User: The target is the peptidase A2 domain-containing protein from a Chloroflexota bacterium.

Target sequence: MAIVGYYKDDAPPAPYVYGEVYLPDLRLHGDIEFLVDTGADATSLMPDDMALIGVDISRIGRRYQKVDGVGGEARYKRTKAVLRFQDHDAFGHFQEFEIDIHLMAGREGQQLPSLLGRDILNECECTLDGVREGVALRRLTAGG

Starting minibinder: MSEAIKKAKEIASKIIESAKQGKNEEINKYSNEYIELIKGKDKEIYLDVLIEKIKEAGLEPEEFEIYKQIIVQVGNAKYGIKKLKELLEKQ

In silico complex, binder last:
Amino acid sequence: MAIVGYYKDDAPPAPYVYGEVYLPDLRLHGDIEFLVDTGADATSLMPDDMALIGVDISRIGRRYQKVDGVGGEARYKRTKAVLRFQDHDAFGHFQEFEIDIHLMAGREGQQLPSLLGRDILNECECTLDGVREGVALRRLTAGG
Amino acid sequence: MSEAIKKAKEIASKIIESAKQGKNEEINKYSNEYIELIKGKDKEIYLDVLIEKIKEAGLEPEEFEIYKQIIVQVGNAKYGIKKLKELLEKQ
């Protein structure tokens, strides 16, 4: 079973996957185009994507957590999420991941992509083929 | 018209016919042929071809979800889904 993505015309071109995010504790859902990012510890929603699906990070009754990264300190809150991706091998079927997604603090308008991180990528055999512009995430189960 | 665009129109028509008949294996087959045709090309041009074929065939509101899934499978889904939503709103 495979999640299939695509390269976009970023500079340089970058690999993306498109999926649905459900946030049950917030009763929100929406479509997110994730940058595939092996450098990210966890999957995250960026401010522009949060605005599109209706997440107001200030209304979440949790403290901000901090993470150090390139370009300085970033803050986030966690919430339960179900990520749902089409199974490219079986049209009409989906793969679901249950994670704690990071809701990243920051201003809208920066056009930063939401990130698909190692919390999901470590469950997959990942193919990032810049020559053929192919992106594939094949989910592997333990012992299977 | 380029030969690639002519082929894209032919395959898009097969995708749409299969979608209207609910034949998931045929949808997958022709979507994969479309993907192979457009590798290394400007995907927005070929998503526009697909959207135009959907418009020609008539987009019913209940068909939105199946066409959304096709667009996601073809690639550059954010662009294609935006165009599909715009088409539905204008009808």
């Amino acid at each position: 079973m495979a999640i299939v993505g695509y390269y976009k015309d970023d500079a340089p071109p970058a690999p993306y996957v498109y999926g649905e995010v459900y946030l049950p504790d917030l009763r929100l859902h929406g479509d997110i185009e994730f940058l595939v990012d092996t450098g990210a510890d966890a999957t995250s929603l960026m401010p522009d994507d949060m605005a599109l699906i209706g997440v107001d990070i200030s209304r979440i009754g949790r403290r901000y957590q901090k993470v150090d990264g390139v370009g300085g300190e970033a803050r986030y809150k966690r919430t339960k999420a179900v990520l749902r991706f089409q199974d490219h091998d079986a049209f009409g079927h989906f793969q679901e991941f249950e994670i704690d997604i990071h809701l990243m603090a920051g201003r809208e308008g920066q056009q930063l992509p939401s990130l698909l991180g190692r919390d999901i990528l470590n469950e997959c055999e990942c193919t990032l083929d810049g020559v053929r512009e192919g992106v594939a995430l094949r989910r592997l189960t333990a012992g299977g | 018209m380029s030969e690639a665009i002519k082929k894209a129109k032919e395959i898009a028509s097969k995708i749409i016919e299969s979608a209207k008949q609910g034949k998931n294996e045929e949808i997958n087959k022709y979507s994969n042929e479309y993907i192979e045709l457009i590798k290394g090309k400007d995907k927005e041009i070929y998503l526009d071809v697909l959207i135009e074929k959907i418009k020609e065939a008539g987009l019913e509101p209940e068909e939105f979800e199946i066409y959304k899934q096709i667009i996601v499978q073809v690639g550059n889904a954010k662009y294609g889904i935006k165009k599909l939503k715009e088409l539905l709103e204008k009808q």

Expert: Every structure and outcome here is a computed view of the interface, not a laboratory measurement.

User: Binder Asn28, in helix 2, only grazes target His88, Asp89 and Phe91. What does N28L do?

Expert: The design ranks better and becomes the reference. Leu28 still just grazes that loop, but binder Gln73 gains hydrogen bonds to target Gln86 and His88, so the benefit may be indirect.

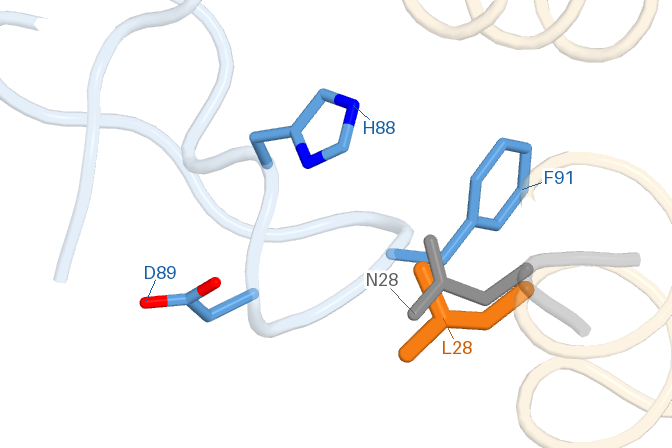
N28L beside target His88, Asp89 and Phe91, with the old side chain gray, the new one orange and target residues blue. Each close-up shows one of several predicted models, with close polar atoms joined by dashes; the discussion ignores those that don't recur across predictions.

User: What about N24H, L28V, Q69K and K78D? Binder Asn24, Leu28 and Gln69 border target Phe91, while Lys78 lies against target Tyr18 and Glu33.

Expert: It ranks far worse, with no reliable binding pose. Aspartate near target Glu33 could be repelled, but no single change can be blamed.

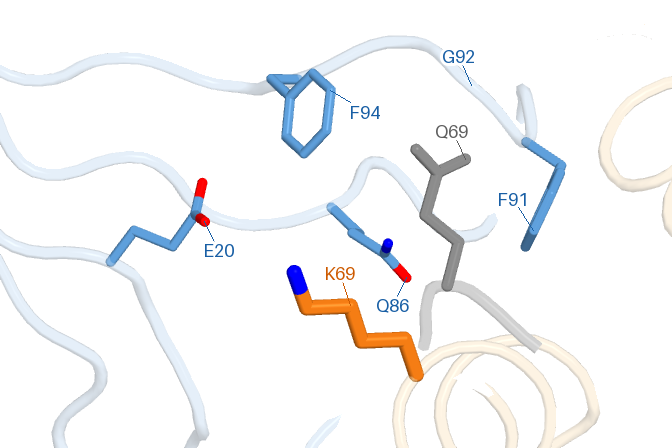
Q69K with target Gln86, Phe91 and Phe94.

User: And I35L, K43N, N76E and K78E? The old residues respectively brush target His88, pair with Glu133, brush Tyr6, and contact Tyr18 and Glu33.

Expert: The predicted effect is strongly negative, and the binder's placement is uncertain. Removing lysines near target glutamates while adding acids may spoil the charge match.

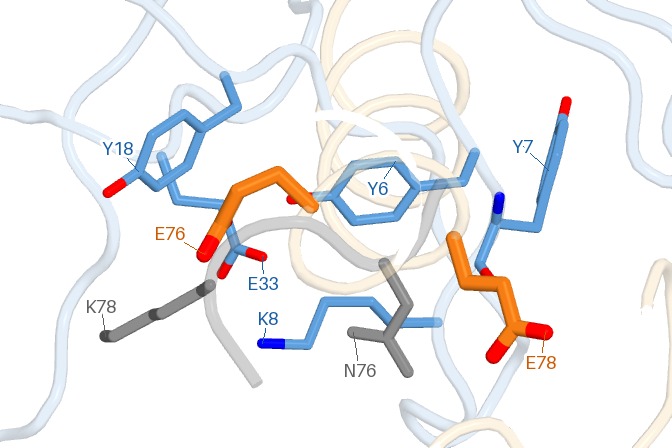
K78E and N76E, overlaid on the earlier design's pose, near target Tyr6, Tyr18 and Glu33.

User: Binder loop residue Ala77 touches target Tyr18 and hydrogen-bonds through its backbone to Tyr6. How does A77S fare?

Expert: The ranking is essentially unchanged, so the reference stays. Serine keeps the Tyr18 contact without the Tyr6 bond, suggesting that another small residue fits here.

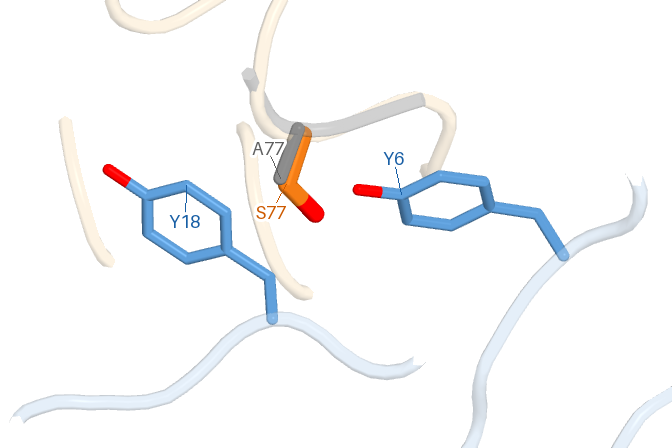
A77S beside target Tyr6 and Tyr18.

User: What of N32E, K43V, K68R and V72T? Binder Asn32 skims target His88 and Val72 meets target Gln86. Binder Lys43 forms a salt bridge with target Glu133, as Lys68 does with target Glu20 and Asp31.

Expert: This design is predicted to bind much more weakly. No dependable complex emerges, so disturbed charge pairing is only a possible explanation.

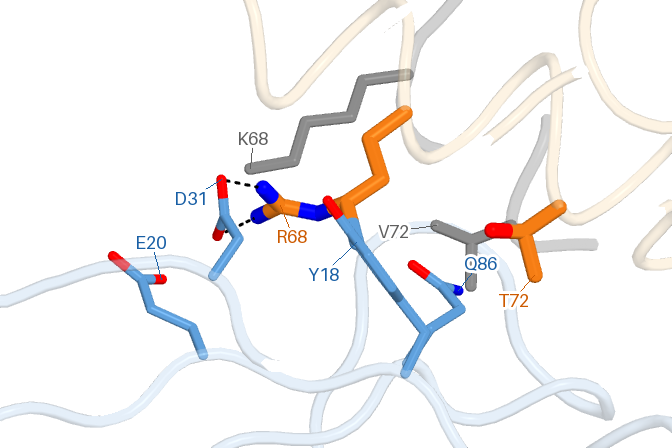
K68R and V72T with target Tyr18, Glu20, Asp31 and Gln86.

User: How about L28Q, Q73H, A77S and L87I? Binder Leu28 skirts the target's Phe91 loop, and Gln73, in helix 4, bonds to target Gln86 and His88. Binder Ala77 meets target Tyr6 and Tyr18, while Leu87 has no lasting contact.

Expert: It is predicted to bind more tightly, and all four changes enter the reference. Gln28 hydrogen-bonds to the target backbone at Asp89 and Phe91. His73 rests against target His88 and Phe91, its backbone bonding to Gln86 and His88. Ser77 touches target Tyr6, and Ile87 stays off the interface.

Elsewhere, binder Asn76 reaches target Val4, the Lys78 backbone bonds to target Glu33, and Lys85 pairs with target Asp31. A better grip on the Phe91 loop plausibly helps, though this design alone cannot assign credit.

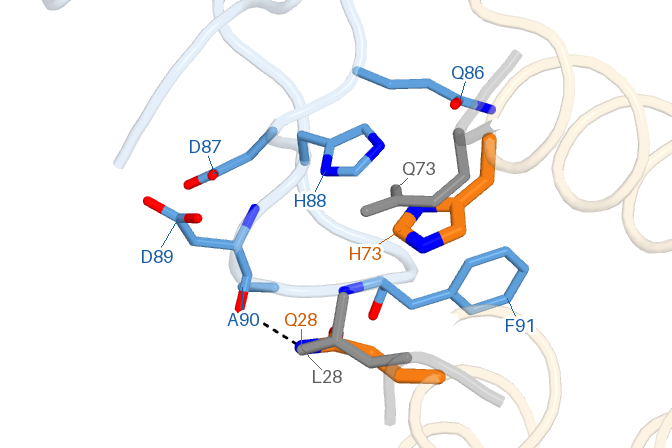
Q73H and L28Q with target Gln86, His88, Asp89 and Phe91.

User: With binder Ser77 against target Tyr6, what does S77E do?

Expert: It ranks worse. Glu77 still touches Tyr6, but the backbone bonds from binder His73 to target Gln86 and from Lys78 to target Glu33 disappear. The longer, charged side chain may shift the binder's loop.

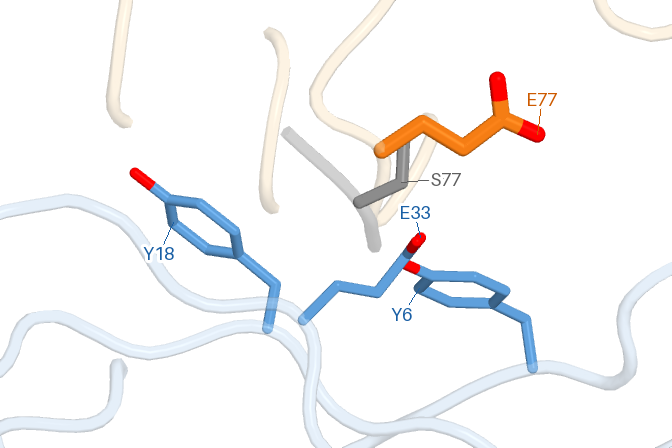
S77E near target Tyr6, Tyr18 and Glu33.

User: And Q28N, I51V, H73Q and S77G? Binder Gln28 and His73 hold the target's Phe91 loop, Ser77 meets target Tyr6, and Ile51 makes no consistent contact.

Expert: Predicted binding is much weaker. Asn28 loses the bonds to the target backbone, perhaps for lack of reach. Gln73 misses target Phe91, and Gly77 hardly meets target Tyr6, but their effects cannot be separated.

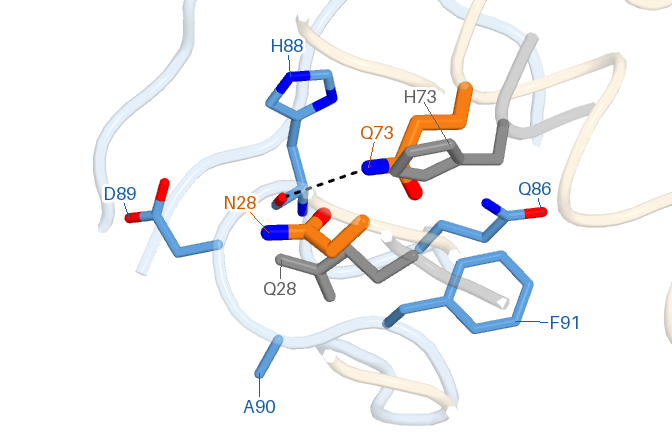
H73Q and Q28N with target Gln86, His88, Asp89 and Phe91.

User: Binder loop residue Lys78 lies along target Tyr18 and Glu33. What happens with K78R?

Expert: The predicted effect is negative. Arginine forms salt bridges with target Glu33 and Asp49 and bonds to the Asp31 backbone, yet leaves Tyr18. That aromatic contact may matter more than added charge pairs, which must compete with water.

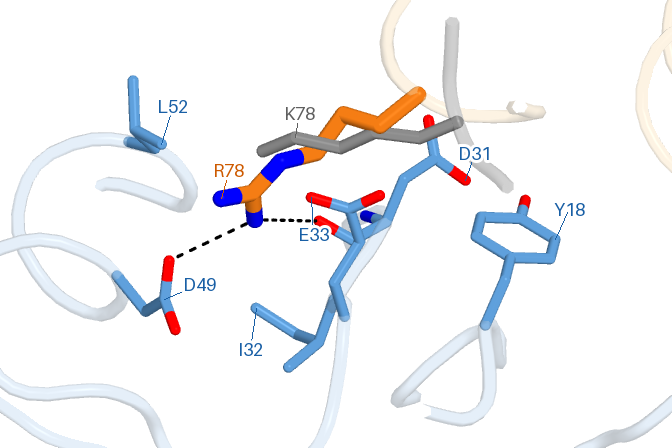
K78R among target Tyr18, Asp31, Glu33 and Asp49.

User: Binder Ile35, in helix 2, scarcely reaches target His88. What about I35M?

Expert: The design ranks worse. Methionine settles against His88, but binder His73 loses its backbone bonds and its contact with target Phe91. The new contact seems to displace more useful ones.

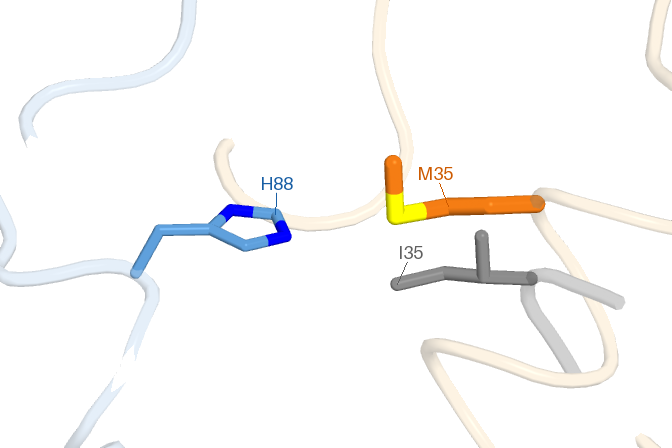
I35M beside target His88.

User: How do A19L, H73S, Y79F and K90Y fare? Binder His73 contacts target His88 and Phe91, Tyr79 brushes target Glu33, and binder Ala19 and Lys90 lack stable contacts.

Expert: Together they rank far worse, yielding no trustworthy pose. Losing the histidine ring may contribute, though the other changes could too.

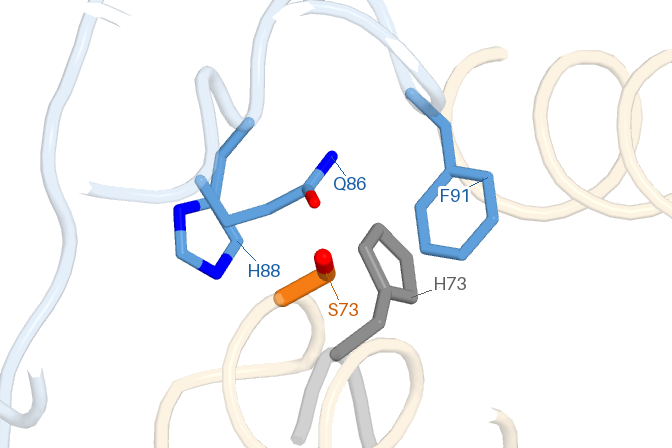
H73S with target Gln86, His88 and Phe91.

User: What about Q69R, V72L, N76R and Y79M? In order, the old residues contact target Gln86, Phe91 and Phe94; Tyr18 and Gln86; Val4 and Gly5; and, faintly, Glu33.

Expert: The predicted effect is large and negative. Arg69 sits near the like-charged target Arg84, Leu72 leaves target Gln86, and Met79 loses contact. Arg76 bonds to target His88, but binder His73 loses its backbone bonds. Repulsion and added bulk are both plausible causes.

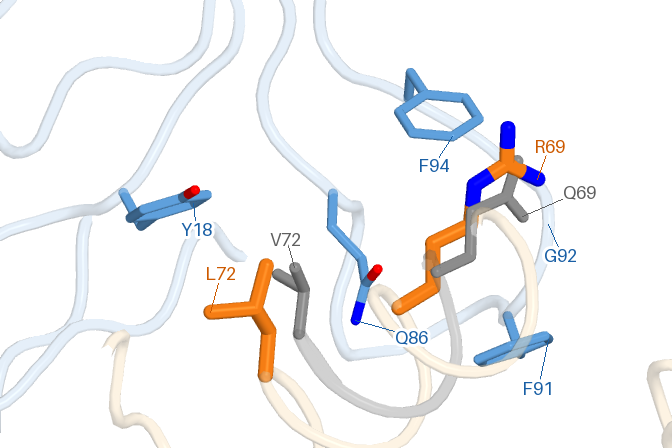
Q69R and V72L with target Tyr18, Gln86, Phe91 and Phe94.

User: And I70F, N76D, K78H and I81V? Binder Ile70 touches target Phe91, Asn76 meets target Val4 and Gly5, and Lys78 and Ile81 share target Tyr18.

Expert: Much weaker binding is predicted. The pose is too uncertain for contacts to explain why.

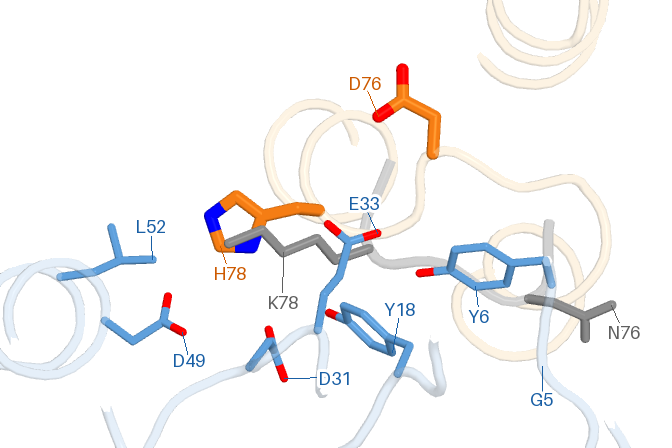
K78H and N76D near target Gly5, Tyr6, Tyr18 and Glu33.

User: Binder His73 sits against target His88 and Phe91. What does H73Q do alone?

Expert: It ranks far worse. Glutamine keeps both contacts and bonds to target Gln86 and His88 through its side chain, replacing the backbone bonds. Binder Gln28 loses its bond to target Asp89, as does Lys78 to target Glu33. Histidine therefore matters in this reference, perhaps by seating helix 4 so that the surrounding bonds can form.

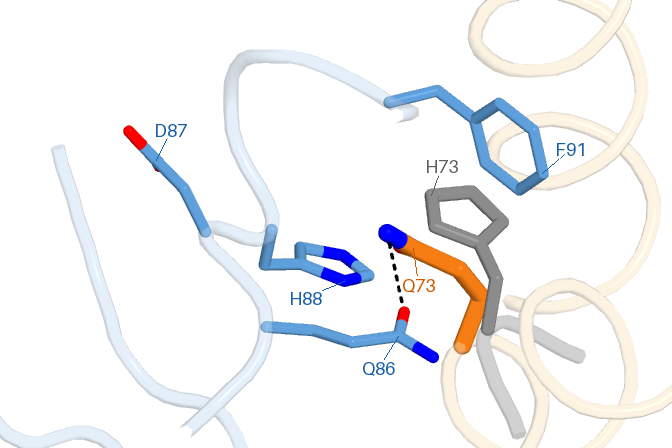
H73Q beside target Gln86, His88 and Phe91.

User: Binder Gln28 bonds to the target backbone at Asp89 and Phe91. What about Q28W?

Expert: It is predicted to bind far more weakly. Tryptophan covers target His88 through Phe91 without those bonds, and binder His73 loses touch with Phe91. Bulk appears to be a poor substitute for well-placed polar groups here.

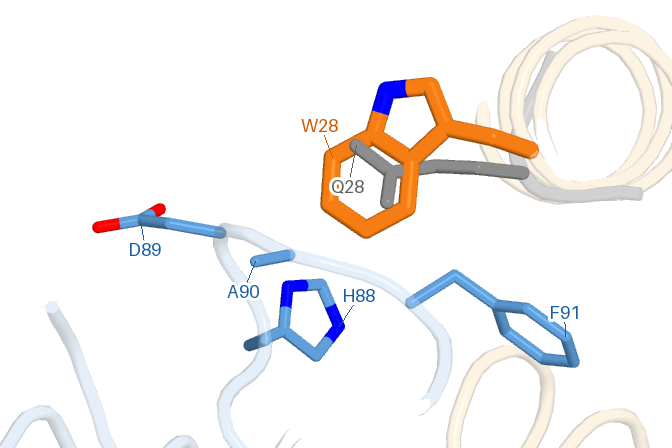
Q28W with target His88, Asp89, Ala90 and Phe91.

User: Binder Ile70, in helix 4, rests against target Phe91. How does I70F fare alone?

Expert: It ranks far worse, with no convincing bound arrangement. The larger ring may crowd Phe91 or disturb the binder's own helices.

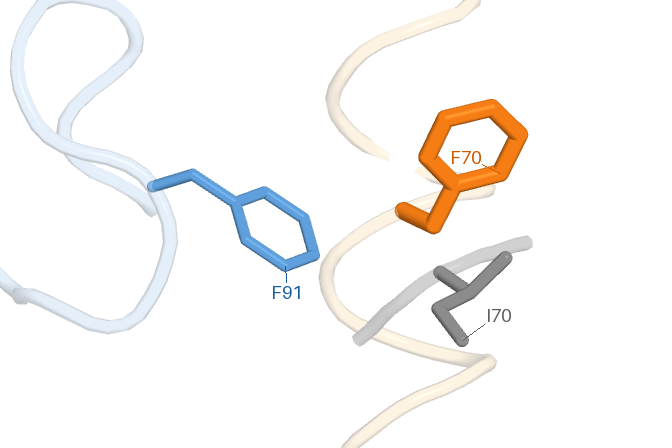
I70F beside target Phe91.

User: Which design is best overall?

Expert: The one carrying N28Q, Q73H, A77S and L87I relative to the start. It ranks far better than the starting design, and its predicted interface is confident.

Final sequence: MSEAIKKAKEIASKIIESAKQGKNEEIQKYSNEYIELIKGKDKEIYLDVLIEKIKEAGLEPEEFEIYKQIIVHVGNSKYGIKKLKEILEKQ

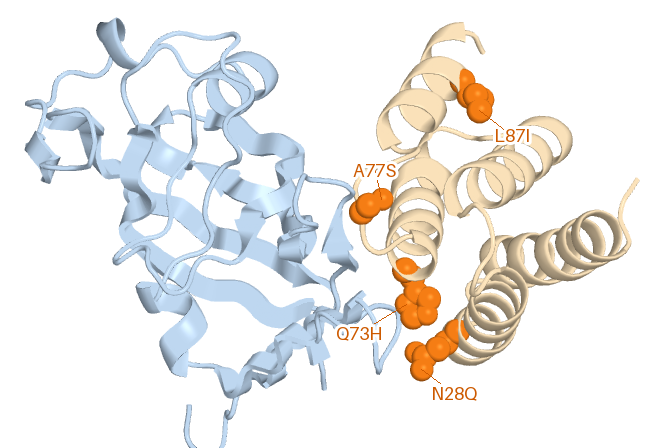
The final complex, with the target pale blue, the binder pale orange and side chains that differ from the start as orange spheres.

User: What does this target want from a binder?

Expert: The predictions favor surrounding target Phe91 with binder Asn24, Gln69 and the aliphatic Ile27, Ile66 and Ile70. They also favor glutamine at binder position 28, reaching the target loop's backbone, and especially histidine at 73.

Nearby, binder Val72, Lys78 and Ile81 cover target Tyr18, a small residue suits position 77, and binder Lys68 and Lys85 complement the target's acidic Glu20 and Asp31 patch. Several of these roles rest on modelled contacts alone.

The predictions disfavor tryptophan at 28, methionine at 35, phenylalanine at 70, glutamate at 77 and arginine at 78. Larger side chains can add contacts yet rank worse, apparently by upsetting the packing and backbone hydrogen bonds already in place.